# Replacing side chains in a CheW minibinder

The target is a CheW protein from Chloroflexota: MPQNEPRSEEYLVVRLGDEYYALAGSAVREVARWRSPTPVPGSPPLLPGIINQRGVVLPVVDLRRLLGIEAAPPDRATRLVIIHQSSVRVALMVDTALDLLILQADDLLPPPVGLSQQRARLLHAVSQYDAHPLQIFNMEALISTLQEAG

The starting binder has 70 residues: RDLEAMGPEERLAYIRRKIRRLNAADDDPDYRDPDDYVPEISAEEAYRRFMRELGLEGLTDWEFVRALLQ

The two are predicted to dock like this:
């Protein structure tokens, strides 16, 4: 039954503004408390700076700025999510990290039609988290978008 | 703790515990997570060392950040 074998994957659920997003668990290396990044002159608002994480310099990315979501100041719930995808390591600033959610393939629906081209490119699927819409990132497209934004 | 040495299943279990621990401590301003990294050198110092080691000193600071994304 290789075609029908149960397949489930874990997704890190994060909150960005009033919306819920998921990152593929396979890309997530660490979840840490927010630390103020060192600013880099000339960087855009979506890149507030760099951090030294375990001896490695990582760019910090504010996903709210990438998605056009209003960015509130960080607080005690703000998290850094360290990801490794497509040979790139980056720290994602999120309003909080909520859960590792297990989803089956049947839990995933295609993204809705009518999204902007940028938003549609960034999503792999939609699902639900506690009866809220859950937008699941396309991790490769996320990295590609960040690489193009520079 | 050596996060780089964990297998995929161990890493996800660790991340789940970390999320629960951090979220349970959100109303404690004095909480210190035992797994939080405290750098010995600043990000700026680490960045300048990295630039020298890779021979990238001719890049603007922004070009350096873009190189980290490659």
């Amino acid at each position: 039954m290789p075609q029908n074998e149960p397949r489930s994957e874990e997704y890190l659920v994060v909150r960005l503004g009033d919306e819920y997003y998921a990152l593929a668990g396979s890309a997530v290396r660490e979840v840490a408390r927010w630390r103020s990044p060192t600013p880099v002159p000339g960087s855009p608002p979506l890149l507030p700076g760099i951090i030294n994480q375990r001896g490695v310099v990582l760019p910090v990315v504010d996903l709210r700025r990438l998605l056009g979501i209003e960015a509130a100041p960080p607080d005690r719930a703000t998290r850094l999510v360290i990801i490794h995808q497509s040979s790139v390591r980056v720290a994602l600033m999120v309003d909080t990290a909520l859960d590792l959610l297990i989803l089956q393939a049947d839990d995933l629906l295609p993204p809705p039609v009518g999204l902007s081209q940028q938003r549609a490119r960034l999503l792999h699927a939609v699902s639900q988290y506690d009866a809220h819409p859950l937008q699941i990132f396309n991790m490769e497209a996320l990295i590609s978008t960040l690489q193009e934004a520079g | 703790r050596d996060l780089e040495a964990m297998g995929p299943e161990e890493r996800l279990a660790y991340i789940r515990r970390k999320i629960r621990r951090l979220n349970a401590a959100d109303d404690d301003p004095d909480y210190r997570d035992p797994d939080d990294y405290v750098p010995e050198i600043s990000a700026e110092e680490a960045y300048r060392r990295f630039m020298r080691e890779l021979g990238l000193e001719g890049l603007t600071d922004w070009e350096f950040v873009r190189a980290l994304l490659q």

The binder's first helix lies across target strands around Val31 and Leu100. A long loop passes CheW's Arg76, Arg33 and Arg54, and two further helices cover a largely nonpolar target patch around Ile50, Val57 and Pro59.

All structures and binding effects here are computed, with no experimental test. In each round, a script makes replacements in the baseline, the best design so far, and they carry forward only if the variant ranks higher.

## Round 1: Val65Phe

What happens when phenylalanine replaces Val65, which touches target Val40 from the third helix? Predicted binding is unchanged. The ring also reaches CheW's Ser43, Leu47, Gly49, Ile50 and Pro59, without evident benefit.

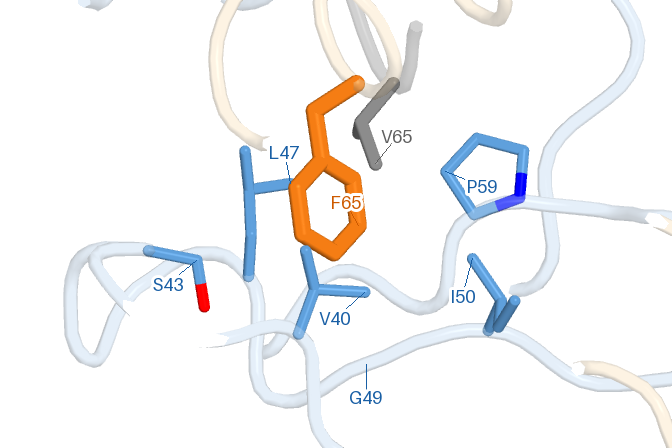
Val65Phe, old side chain gray and new orange, with target residues including Val40, Leu47 and Ile50 in blue. Each close-up shows one of several predicted models, with close polar atoms joined by dashes; the description keeps to bonds found in a majority of the models.

## Round 2: Tyr14Trp/Asp26Val

Binder Tyr14 has no steady partner, while Asp26 meets target Arg76 and Ala77 and forms a salt bridge with Arg79. How do tryptophan and valine compare?

The pair is predicted to improve binding and enters the baseline. Trp14 rests against target Glu30, which gains a salt bridge to binder Lys18. Val26 loses the aspartate's bridge but leans on Arg76, keeping its backbone hydrogen bond. Either replacement could be responsible.

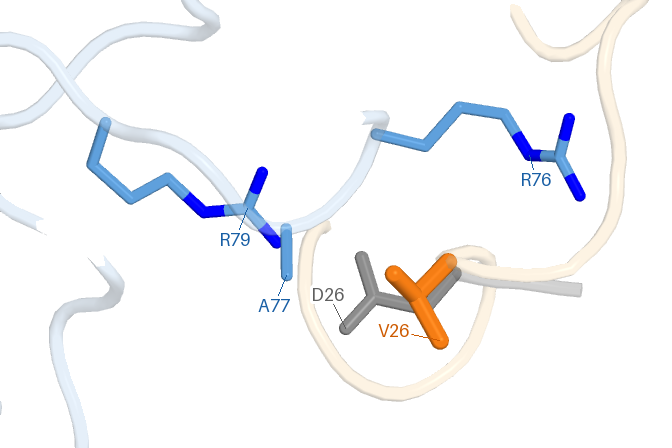
Asp26Val beside target Arg76, Ala77 and Arg79.

## Round 3: Leu22Tyr

Does tyrosine suit the first helix's Leu22 site, against target Ala32, Arg33 and Arg79? It is predicted to be tolerated, without gain. The ring keeps the same partners.

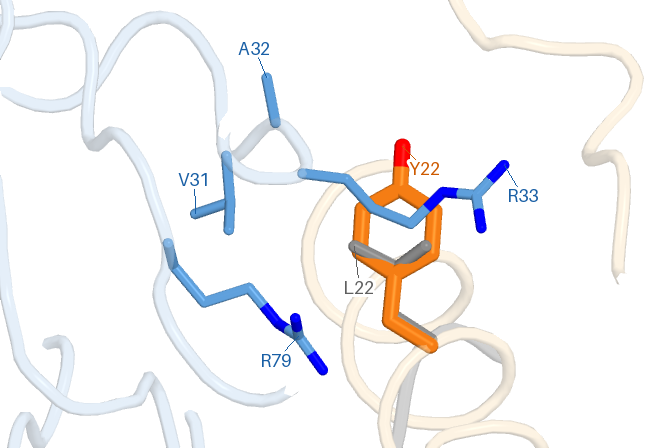
Leu22Tyr beside target Ala32, Arg33 and Arg79.

## Round 4: Ile15Tyr/Val65Phe

Binder Ile15 touches target Val28, Glu30 and Leu100, and Val65 touches target Val40. What if both become aromatic? The ranking hardly moves. Tyr15 adds a hydrogen bond to CheW's Arg29 backbone, while Phe65 meets its Leu47.

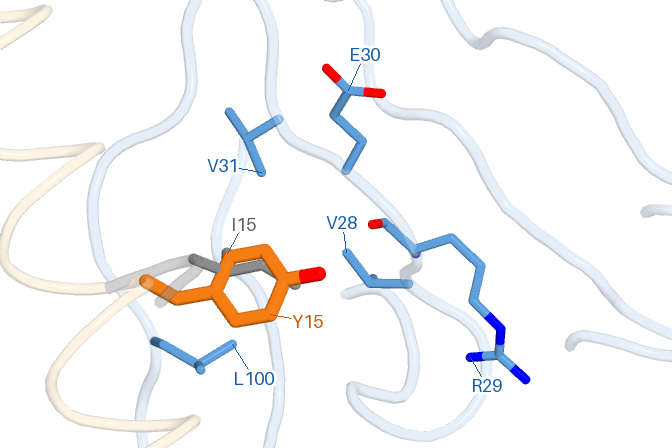
Ile15Tyr with target residues Val28 through Val31 and Leu100.

## Round 5: Leu69Met

Near the binder's end, Leu69 contacts target Pro59 and Gln147. Does methionine make a difference? Essentially none is predicted, although the flexible chain also reaches CheW's Leu47, Val88 and Leu146.

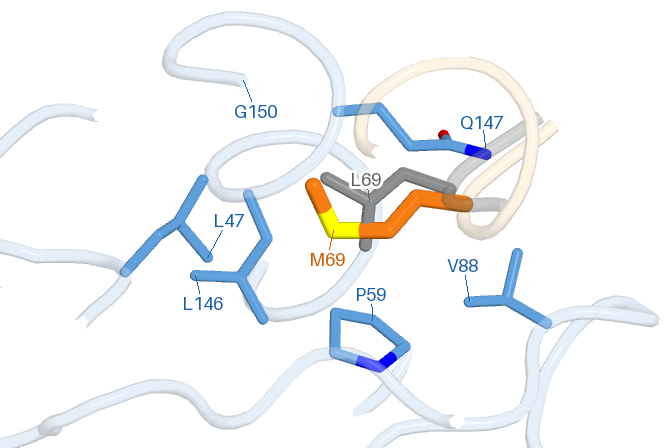
Leu69Met among target Leu47, Pro59, Val88 and Leu146.

## Round 6: Tyr47Ala/Leu69His

What about trimming the second helix's Tyr47, against target Ile50, while histidine replaces Leu69 beside target Pro59? The variant ranks level with the baseline. Ala47 touches CheW's Val57 instead, and His69 trades a hydrogen bond with target Gln147 for one with the Arg89 backbone.

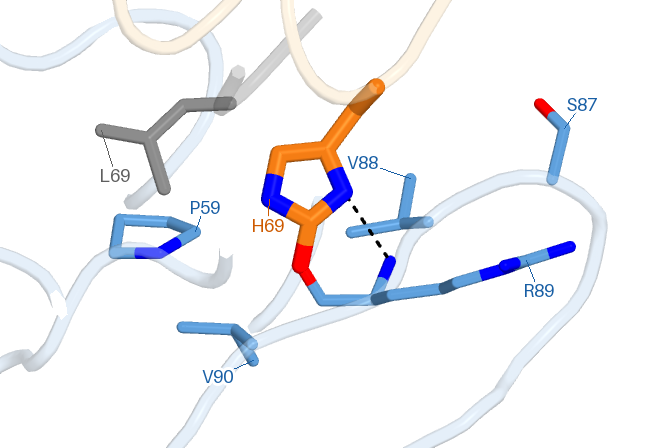
Leu69His near target Pro59 and Arg89, with the old binder overlaid on the new pose.

## Round 7: Glu44Asp

Does it matter if Glu44, which only grazes target Thr38, is shortened? Expected binding stays about the same. Aspartate keeps both the charge and the marginal contact.

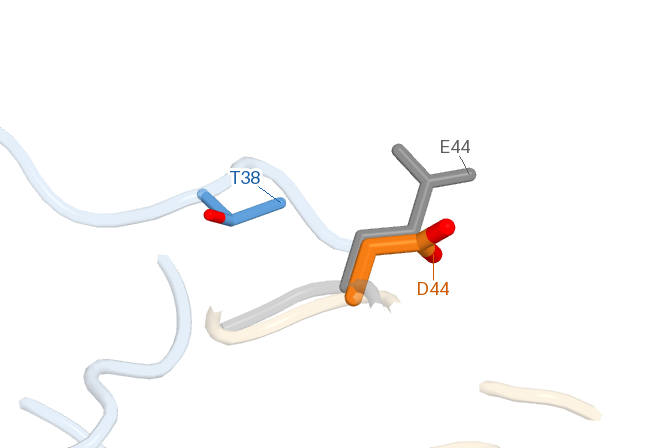
Glu44Asp near target Thr38.

## Round 8: Arg1Pro/Leu22Tyr/Phe50Ala

Binder Arg1 and Phe50 lack steady target contacts. What if they become proline and alanine while tyrosine replaces Leu22, beside target Arg33 and Arg79?

This variant is expected to be a stronger binder and becomes the baseline. Pro1 stays uninvolved, Ala50 skims target Val57, and Tyr22 keeps its neighbors but loses a backbone hydrogen bond to Arg79. These contacts do not explain the gain. Since Leu22Tyr alone is neutral, at least one other replacement probably contributes.

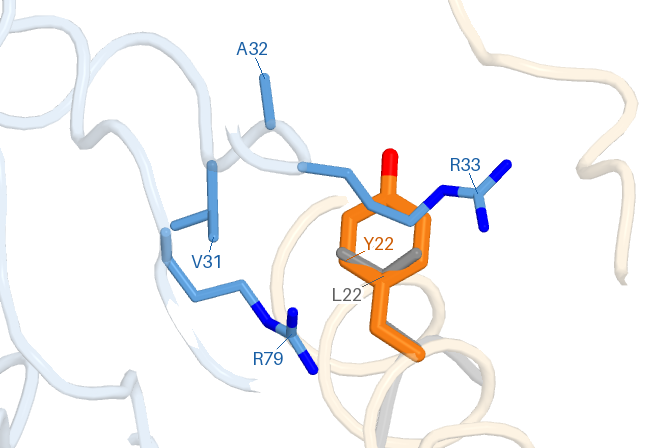
Leu22Tyr with target Val31, Ala32, Arg33 and Arg79.

## Round 9: Leu3Ile/Tyr31Val/Leu68Phe

Binder Leu3, Tyr31 and Leu68 meet target Arg54, Arg33 and Pro59, respectively. How does replacing them together fare?

It is predicted to be severely damaging. Those contacts persist, and Phe68 adds target Val57, but binder Asp36 loses its salt bridge, while Lys18 and Val26 lose hydrogen bonds. The binder may sit differently, though no single replacement can be blamed.

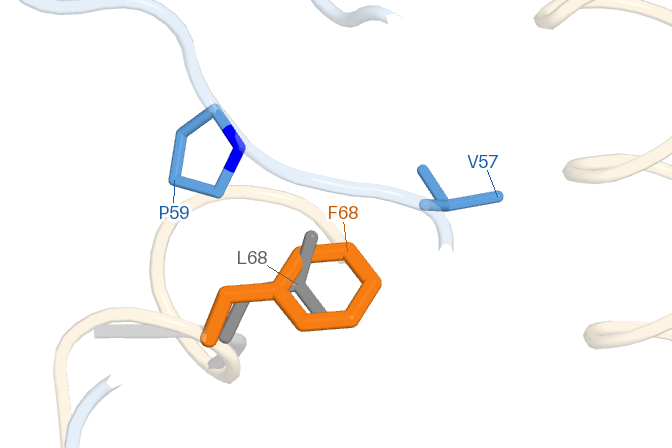
Leu68Phe beside target Val57 and Pro59.

## Round 10: Asp35Arg

In the binder's loop, the Asp35 backbone hydrogen-bonds to target Arg54. What does reversing the charge do? It is predicted to weaken binding. Arg35 loses that bond and scarcely reaches Arg54, plausibly because the positive charges repel.

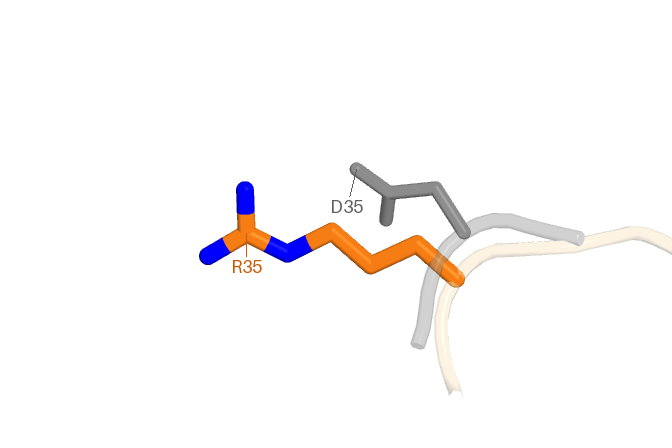
Asp35Arg, with no target residue close enough to draw.

## Round 11: Leu68Pro

How does the third helix take proline in place of Leu68, against target Pro59? The replacement is predicted to be tolerated, though not advantageous. Pro68 has no lasting target contact, suggesting that this position contributes little.

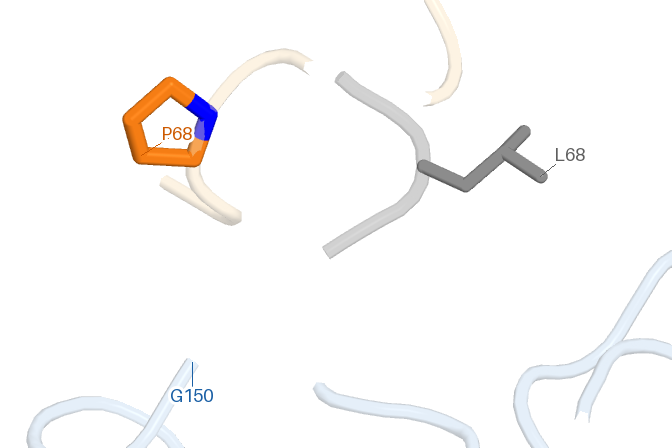
Leu68Pro and target Gly150, with the old binder overlaid on the new pose.

## Round 12: Tyr47Met

What if methionine takes over from binder Tyr47 against target Ile50? It is predicted to strengthen binding greatly, and joins the baseline.

Met47 touches both Ile50 and Val57 of CheW, while binder Trp62 gains target Val40 and binder Val65 gains Ile50. This greasy patch may prefer a substantial nonpolar side chain without tyrosine's hydroxyl, which is costly to bury. The alanine of round 6 may be too small.

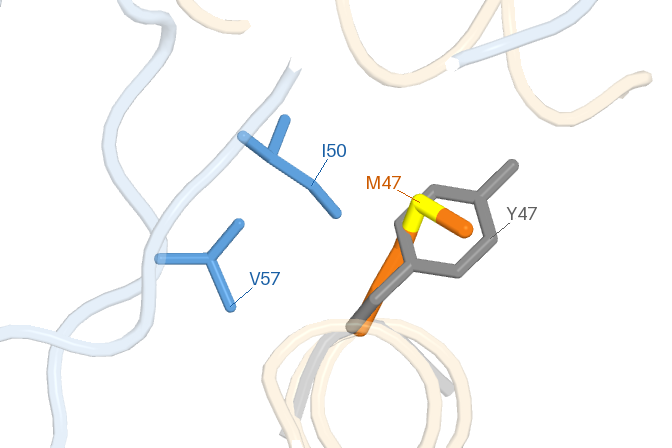
Tyr47Met beside target Ile50 and Val57.

## Round 13: Val26Ile/Asp27Glu/Arg66Lys

Binder Val26 touches target Arg76 and Ala77, neighboring Asp27 brushes Arg76, and binder Arg66 hydrogen-bonds to CheW's Gly150 backbone. Do conservative replacements matter here?

Predicted binding holds steady. Glu27 forms a salt bridge with Arg76, but Lys66 lacks the hydrogen bond, and binder Asn23 and Asp36 lose polar contacts. Gains and losses may cancel.

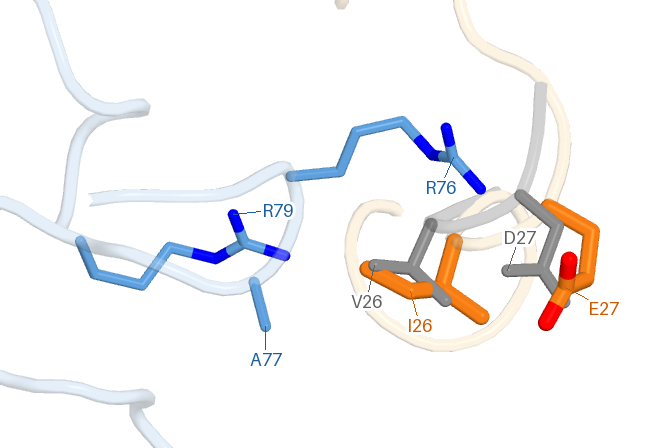
Val26Ile/Asp27Glu beside target Arg76, Ala77 and Arg79.

## Round 14: Arg16Thr/Asp33Glu/Tyr37Phe

Binder Arg16 pairs with target Glu10, binder Asp33 grazes target Arg33, and Tyr37 lies along CheW's Asn52 to Arg54, hydrogen-bonding to its Gly55 backbone. What follows from replacing all three?

The combination is predicted to impair binding. Thr16 loses the salt bridge, Phe37 lacks the hydroxyl for Gly55, and Glu33 stays peripheral. Either lost polar contact could account for the drop.

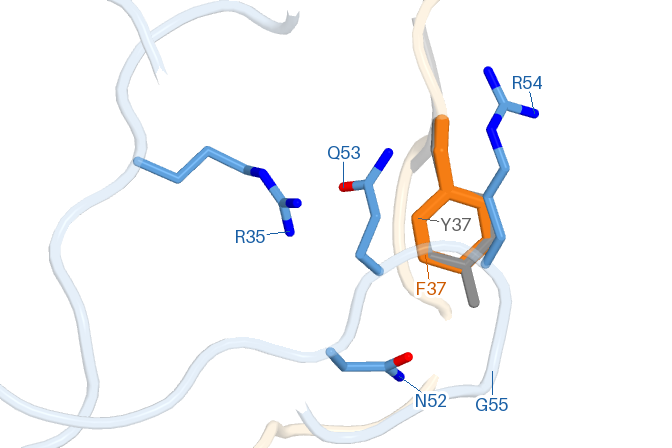
Tyr37Phe along target Asn52, Gln53, Arg54 and Gly55.

## Round 15: Val26Ile/Met47Phe

How does isoleucine for Val26, beside target Arg76, combine with phenylalanine for Met47, on target Ile50 and Val57? The variant ranks alongside the baseline. Ile26 keeps its partners, while Phe47 retains only Ile50. Methionine's advantage over tyrosine may therefore owe more to nonpolar character than to reaching Val57.

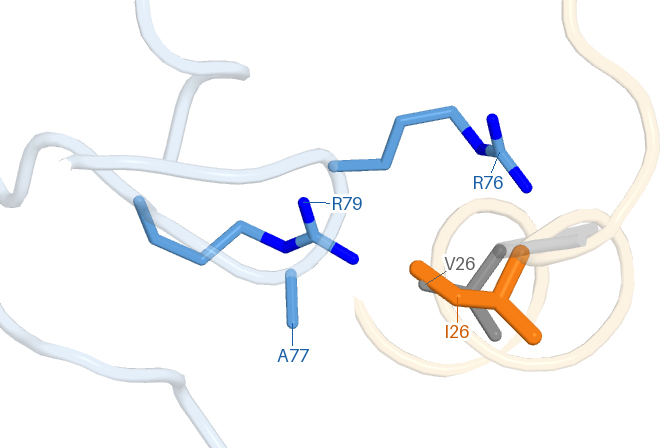
Val26Ile near target Arg76, Ala77 and Arg79.

## Round 16: Arg66Ile

What happens when isoleucine replaces Arg66, the hydrogen-bond partner of target Gly150? No real change in binding is expected. Ile66 touches Gly150 without the bond, which thus appears dispensable.

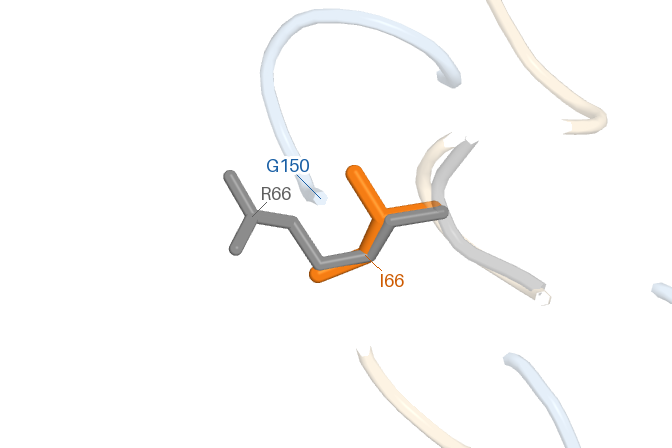
Arg66Ile beside target Gly150.

## Round 17: Arg66Gln

And if glutamine takes Arg66's place against target Gly150? The ranking is much the same. Gln66 preserves the hydrogen bond without a charge, suggesting that the charge matters little either.

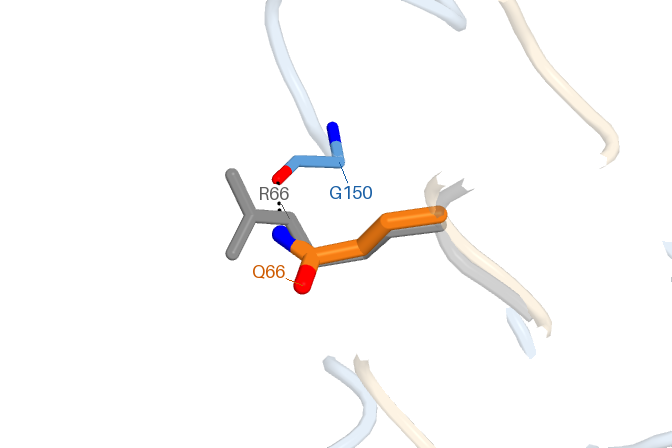
Arg66Gln beside target Gly150.

## Round 18: Val26Ile/Asp27Glu

What comes of enlarging only Val26 and Asp27, both near target Arg76? The pair is predicted to be neutral. Glu27 again bridges to Arg76, perhaps offset by binder Asn23 again losing its hydrogen bond to target Arg79.

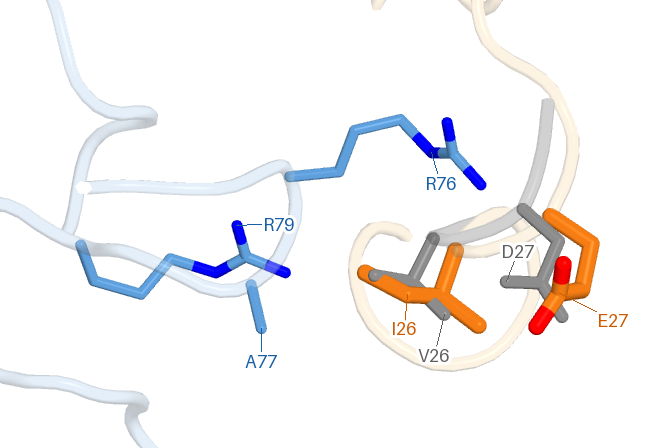
Val26Ile/Asp27Glu with target Arg76, Ala77 and Arg79.

## Round 19: Lys18Val/Tyr22Glu/Asp36Gln

Binder Lys18 engages target Glu30 and the Val31 backbone, Tyr22 covers CheW's Val31 to Arg33 and Arg79, and binder Asp36 pairs with Arg33. What does redistributing these charges do?

The result is expected to be a weaker binder. Glu22 gains a salt bridge to Arg33 but covers less of CheW, Val18 hardly reaches Val31, and Gln36 disengages. Together, the losses probably outweigh the new bridge.

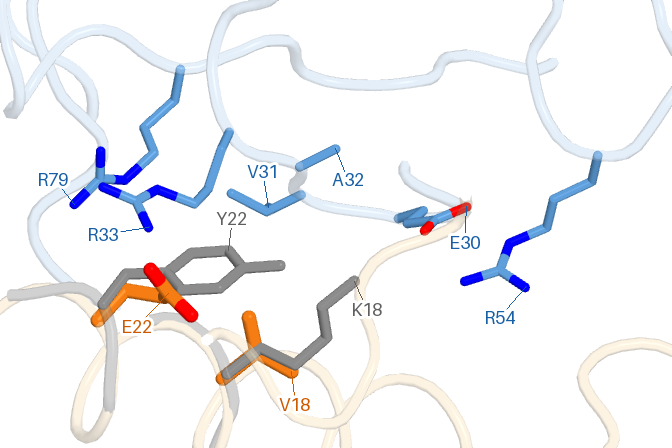
Lys18Val/Tyr22Glu near target Glu30, Val31, Arg33 and Arg79.

## What CheW asks of a binder

The best design comes from round 12 and carries Arg1Pro/Tyr14Trp/Leu22Tyr/Asp26Val/Tyr47Met/Phe50Ala. It ranks far higher than the start, with a confidently modeled interface.

Its sequence is: PDLEAMGPEERLAWIRRKIRRYNAAVDDPDYRDPDDYVPEISAEEAMRRAMRELGLEGLTDWEFVRALLQ

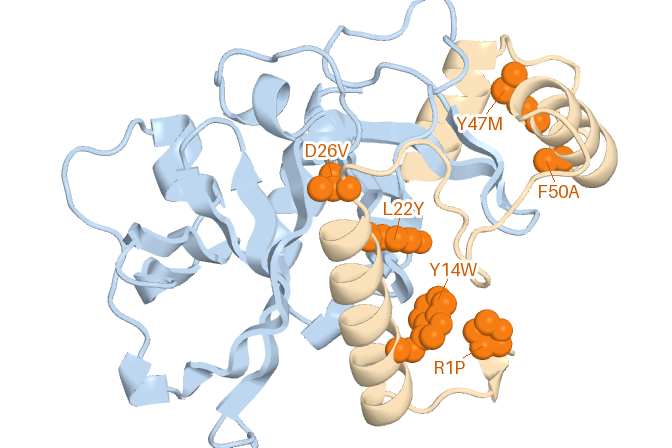
The final complex, target pale blue and binder pale orange, with side chains that differ from the start as orange spheres.

The predictions most clearly favor a sizable nonpolar residue at binder position 47, against target Ile50. Along the first helix, they favor hydrophobic Ile15 and Ile19 on CheW's strands, leucine or tyrosine at 22, and positive Arg16 and Lys18 opposite target Glu10 and Glu30. Binder Trp14 and Val26 are supported as a pair.

In the binder's loop, the favored pattern keeps acidic Asp35 and Asp36 near the target's arginines, along with Tyr37's hydroxyl. Its Trp62 and Val65 cover the nonpolar patch, while positions 66 and 69 accept varied side chains.

The predictions argue against a positive charge at binder position 35 and, from grouped replacements only, against Leu3Ile/Tyr31Val/Leu68Phe or stripping the polar contacts at 16, 18, 36 and 37. Extra contacts from the third helix alone bring no predicted reward.